Designing a minibinder against a Deinococcus DUF11 domain

The site on this DUF11 domain-containing protein from Deinococcus posed a mixed chemical problem. Its exposed backbone offered hydrogen bonds, which demand precise geometry, while its hydrophobic side chains lay among lysine-bearing loops. A binder had to cover the nonpolar surface without stranding polar groups away from water.

Target sequence: MAAAQTPASSGTVNKVIKFVLAQDLIKTSTVDGTTTEQVVLGPKTVLPNDILREEVTVTNISGKALNTVYVGIPVPKGTEFSGQATPTNERWKLLYSIDNGKTYAATPTRTVTVTENGKSVTKQVAAPTNTYTNVRWTVATLKKDESLKLSFRVKVK

Starting binder, 64 residues: VSDRRRTIRELMRGQIAEVQVRGEDGRYWLFPGRPDRPPEVRPLPDPSSDEALYEALERLKRER

Initially, the binder's first strand paired with the target backbone at Y70 and G72. Its first helix lay against target Q23 and P76, and its second reached target G101 and K102. All structures and outcomes described here were computed, and none was checked by experiment.

1. If A17P/Q20L/P32Y was engineered into this binder, the target was predicted to find it a tighter partner. Binder A17, in a loop, had only grazed the surface, whereas proline nestled against target F19, L21 and I73. Strand residue L20 kept the backbone hydrogen bond to target Y70, and Y32 largely withdrew from target F19. Better hydrophobic coverage by P17 was a plausible cause, though it was not tested alone. This variant became the working design.

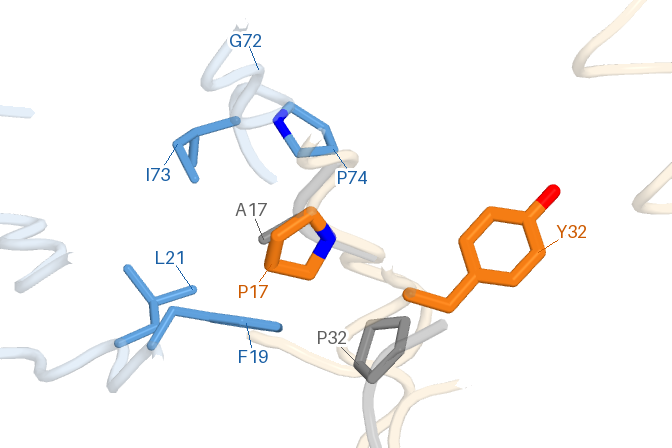
A17P/P32Y near target F19, L21 and I73, with old side chains gray, new ones orange and target residues blue. Dashes in these pictures mark polar contacts in a single prediction; the text follows the consensus of the predictions, so the two can differ.

2. Per the model, R6Y/E18F probably did not alter affinity for the target. Loop residue Y6 traded arginine's hydrogen bond to the target K157 backbone for contact with target P48 and V156. On the first strand, F18 added packing against target G72. Both positions kept their backbone pairing, which may explain the tolerance. Neither change was kept.

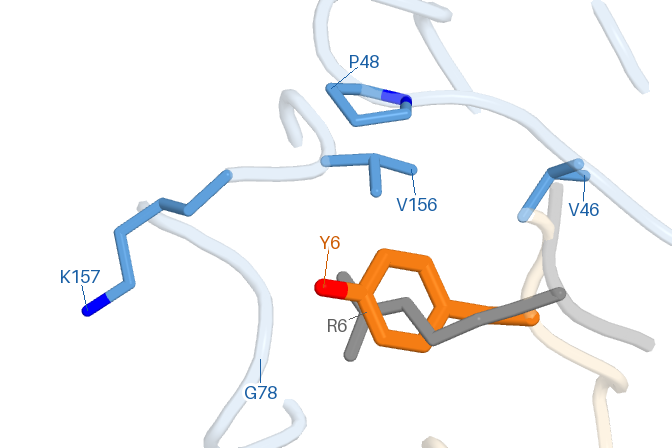
R6Y beside target V46, P48, V156 and K157.

3. For Q15L/V21L/W29L, the predicted effect on binding was neutral. Loop residue L15 gave up a hydrogen bond to the target P74 backbone but reached target P76. In the strands, L21 lost target V69, and L29 lost tryptophan's contacts with target M1 and V16. The contacts did not explain why these losses cost nothing overall. The working design stood.

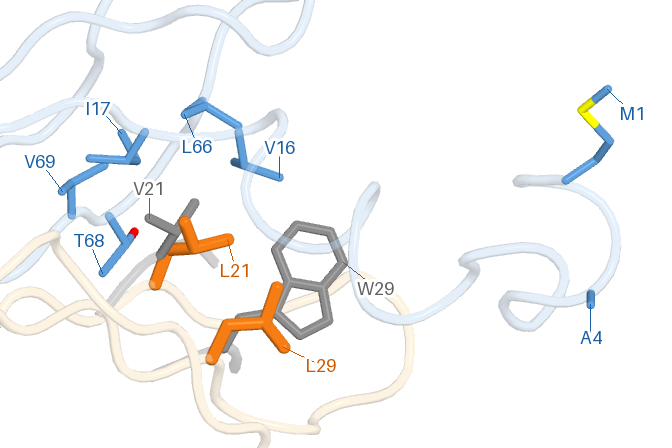
V21L/W29L near target M1, V16, I17, L66 and V69.

4. With E18F/Y54A, computed binding held steady. Binder F18 again lay against target G72, while A54 in the second helix kept target K102 but no longer reached G101. A gain at one position may have offset a loss at the other, or both may have mattered little. The pair was set aside.

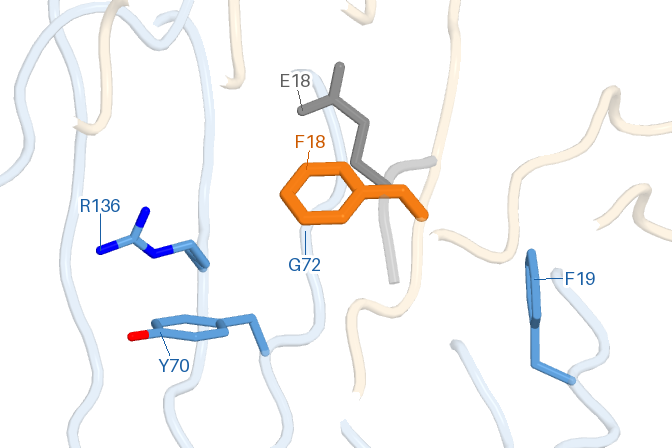
E18F beside target F19, Y70, G72 and R136.

5. In terms of predicted binding, I8P/E18F/F31Y made the binder superior to the working design. In the first helix, P8 exchanged a backbone hydrogen bond with target K44 for one with Q23, and contacted target V46 in place of P43 and L52. On the second strand, Y31 stayed against target I17 and hydrogen-bonded to the target backbone at N14 and V16, presumably through its new hydroxyl. F18 covered target G72, as it had in two neutral variants, hinting that the other changes contributed. All three were carried forward.

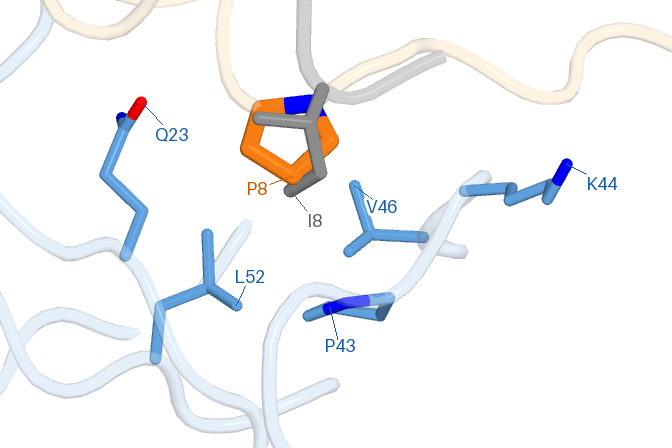
I8P among target Q23, P43, K44, V46 and L52.

6. Once L11R/L20Y/D50A was built in, the target was expected to find the binder a far looser partner. Previously, binder L11 had rested on target G78 and T79, L20 had paired with target Y70, and D50 had formed a salt bridge with target R136. The variant could not be placed reliably, so its contacts were unknown. Adding positive charge near target K77 while removing the salt bridge could have contributed. It was discarded.

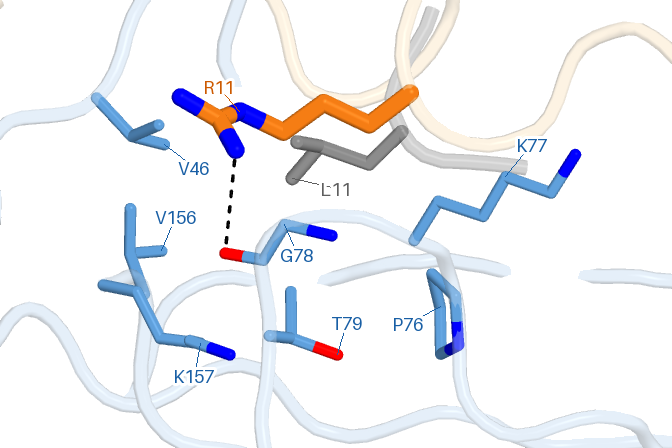
L11R with target P76, K77, G78 and T79.

7. According to the model, R6Y/M12N/Y54A probably lowered affinity. In the first helix, N12 replaced methionine's packing against target P74 and P76 with a hydrogen bond to target Q23. Binder A54 lost target N100 and G101, and Y6 again exchanged its bond to target K157 for nonpolar contact. R6Y and Y54A had each appeared in neutral variants, so suspicion fell on N12 or on accumulated losses. Nothing was retained.

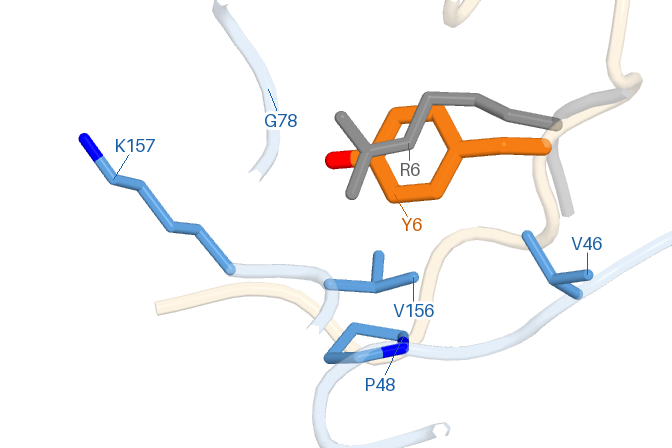
R6Y near target P48, G78, V156 and K157.

8. The binding forecast for R6N/V19W/D50K was strongly unfavorable. Binder V19, on the first strand, had fitted among target F19, V58 and V71, where tryptophan may have been too large. K50 put a positive charge where aspartate had paired with target R136, and N6 shortened the side chain that had reached target K157. With no dependable structure for the variant, these explanations remained conjecture. The working design was unchanged.

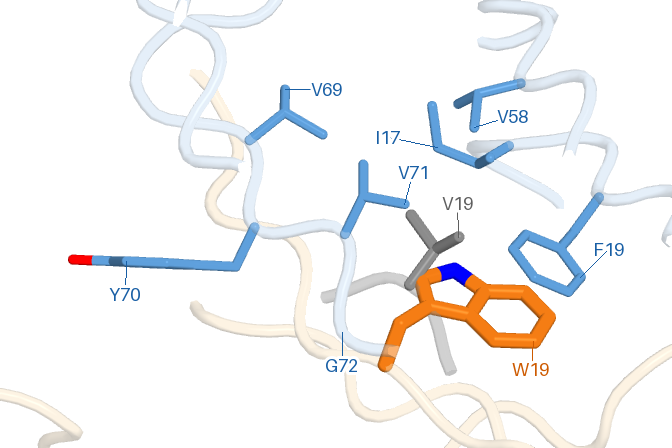
V19W among target I17, F19, V58 and V71.

9. With R6Q/Q15I/Y54A, modelled binding weakened sharply. Binder Q15 had hydrogen-bonded to the target backbone at V75 and K77. Isoleucine, lacking a polar side chain, kept only the packing against target P74 and P76. Binder Q6 lost the bond to target K157, and A54 again touched only target K102. Removing several polar anchors together probably contributed, although a variant containing Q15L had been neutral on an earlier working design. These changes were dropped.

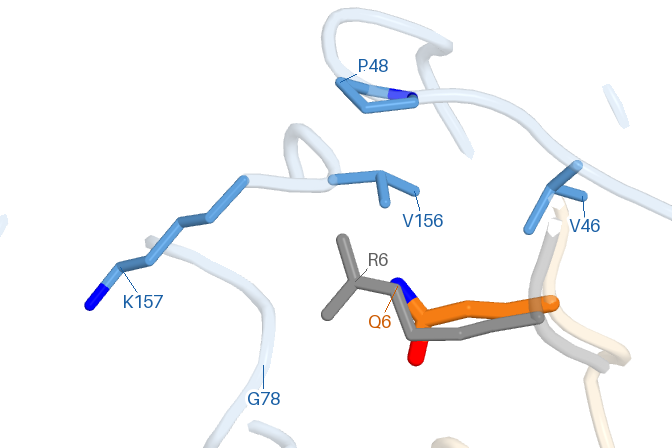
R6Q beside target V46, P48 and K157.

10. As a partner for the target, the binder carrying R6L/F18K/P35V was predicted to be far inferior to the working design. L6 could not reproduce arginine's bond to target K157, K18 kept its backbone pairing but lost the packing against target G72, and loop residue V35 retreated from target L21 and Q23. Each position surrendered something, so no single change could be blamed. None was adopted.

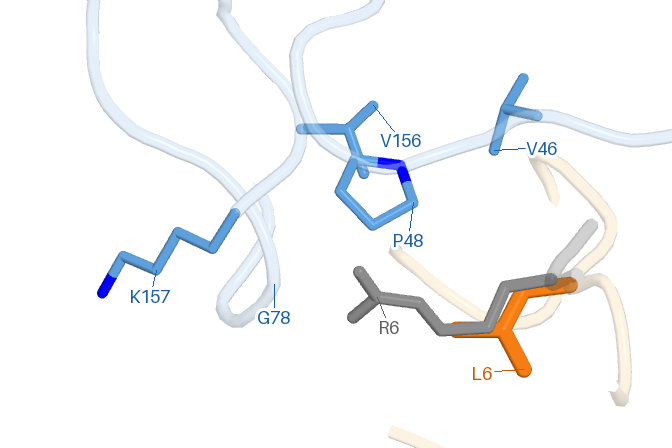
R6L beside target V46, V156 and K157.

11. If W29L/P39V was introduced, the target was predicted to gain a tighter partner. On the second strand, L29 contacted target V16, whereas tryptophan had by then been lying against N14. Binder V21 also picked up target V16, while loop residue V39 preserved proline's contact with target F19. A closer hydrophobic fit around V16 may have outweighed the contacts lost by binder P35. W29L had also been part of neutral variant 3, so its surroundings or V39 probably mattered. Both changes joined the working design.

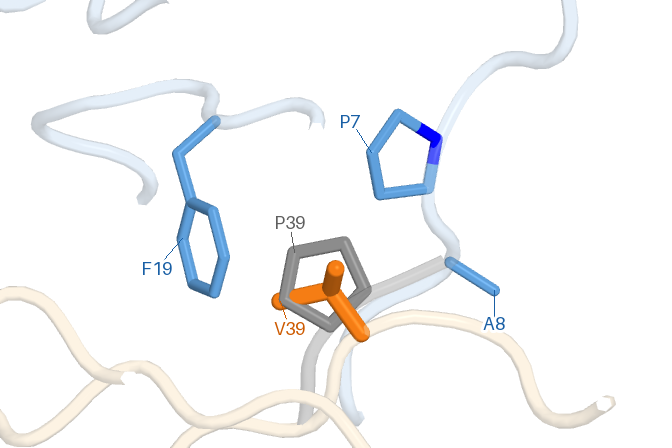
P39V near target P7, A8 and F19.

12. Per the model, R6Y/M12S/E51R probably reduced affinity. Binder S12 hydrogen-bonded to target Q23 but left P74 and P76, and Y6 again lost the bond to target K157. Position 51, in the second helix, scarcely met target K102 with either charge. The resemblance to variant 7 suggested that replacing R6 and M12 together was costly. The variant was rejected.

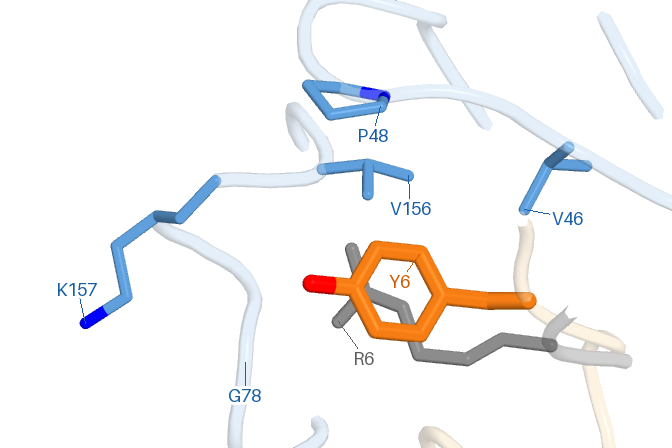
R6Y with target V46, P48, V156 and K157.

13. For R9E/G33K, the computed effect on binding was favorable. Loop residue K33 leaned against target F19, which glycine had hardly reached; lysine's methylene groups can cover an aromatic ring while its charge stays in water. Position 9, in the first helix, only brushed target Q23 before and after. The added packing offered the most visible explanation, though a charge effect from E9 could not be excluded. Both changes were kept.

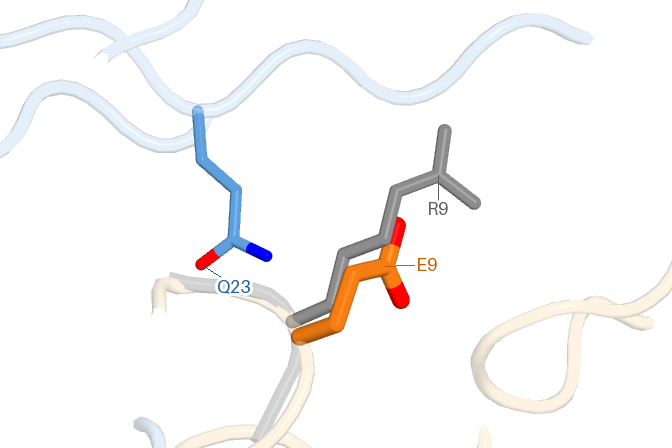
R9E near target Q23.

14. With E24P/E51R, predicted binding stayed level. Loop residue P24 gave up glutamate's salt bridge with target K64 and touched target V16 instead, perhaps an even exchange. Binder R51 made no lasting contact, but E51 had made little to begin with. The working design remained as it was.

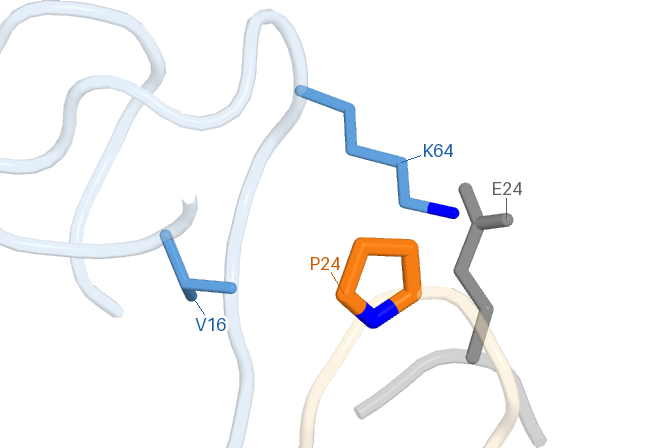
E24P with target V16 and K64.

15. In terms of expected affinity, R4D/M12S left the binder on par with the working design. S12 lost most of methionine's contact with the target prolines, but loop residue D4 settled against target P48, and binder L11 gained contacts with target G78 and T79. Methionine therefore seemed replaceable in this setting, where R6 remained. The changes were not carried forward.

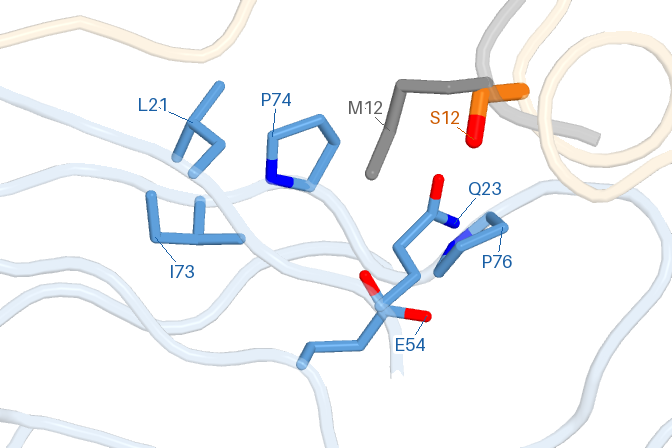
M12S near target Q23, P74 and P76.

16. Given I16S/D50V/Y54S, the target was predicted to find the binder a looser partner. In the second helix, V50 lost the salt bridge to target R136, and S54 was almost out of reach of the target's N100 to K102 loop. Binder loop position 16 was marginal both before and after. Releasing both helix anchors at once was the likeliest explanation, and the variant was discarded.

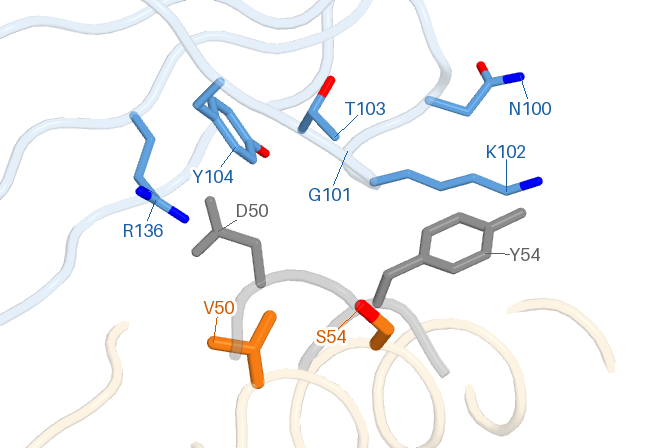
D50V/Y54S near target N100, G101, K102 and R136.

The best design came from variant 13 and was predicted to bind far better than the starting binder. It carried I8P/R9E/A17P/E18F/Q20L/W29L/F31Y/P32Y/G33K/P39V.

Final sequence: VSDRRRTPEELMRGQIPFVLVRGEDGRYLLYYKRPDRPVEVRPLPDPSSDEALYEALERLKRER

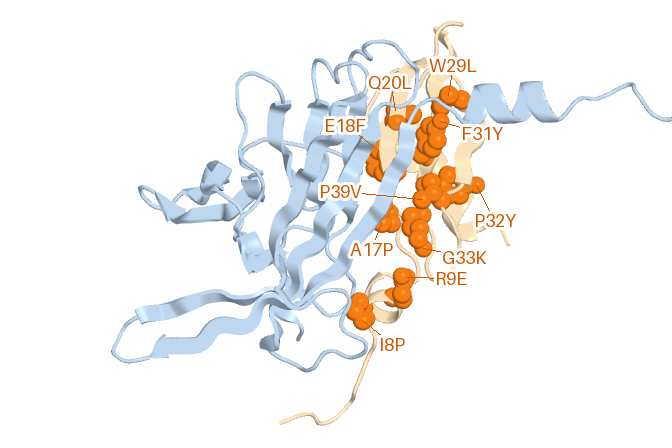
The final complex, with the target pale blue, the binder pale orange and side chains that differ from the start shown as orange spheres.

Overall, the predictions favored backbone pairing surrounded by well-fitted nonpolar contact. Binder positions 6, 18 and 20 paired with target V46, G72 and Y70, respectively. Compact hydrophobic residues at binder 17, 19, 29 and 39, together with the long chain of K33, covered target V16, I17, F19 and L21, while binder P8 and M12 lay against target V46 and the P74 and P76 rings, respectively. The favored polar groups had specific partners: binder R6, Q15 and Y31 reached the target backbone, and D50 met target R136. Binder Y54 supplied a broad ring against the target's N100 to K102 loop.

Because changes always came in groups, these preferences were inferences. The predictions argued against combinations that put a bulky residue at binder 19, a positive charge at 11 or 18, or a non-acidic residue at 50. Binder R6, M12, Q15 and Y54 could each be replaced in some setting, but predicted binding fell whenever two or more of them were given up together.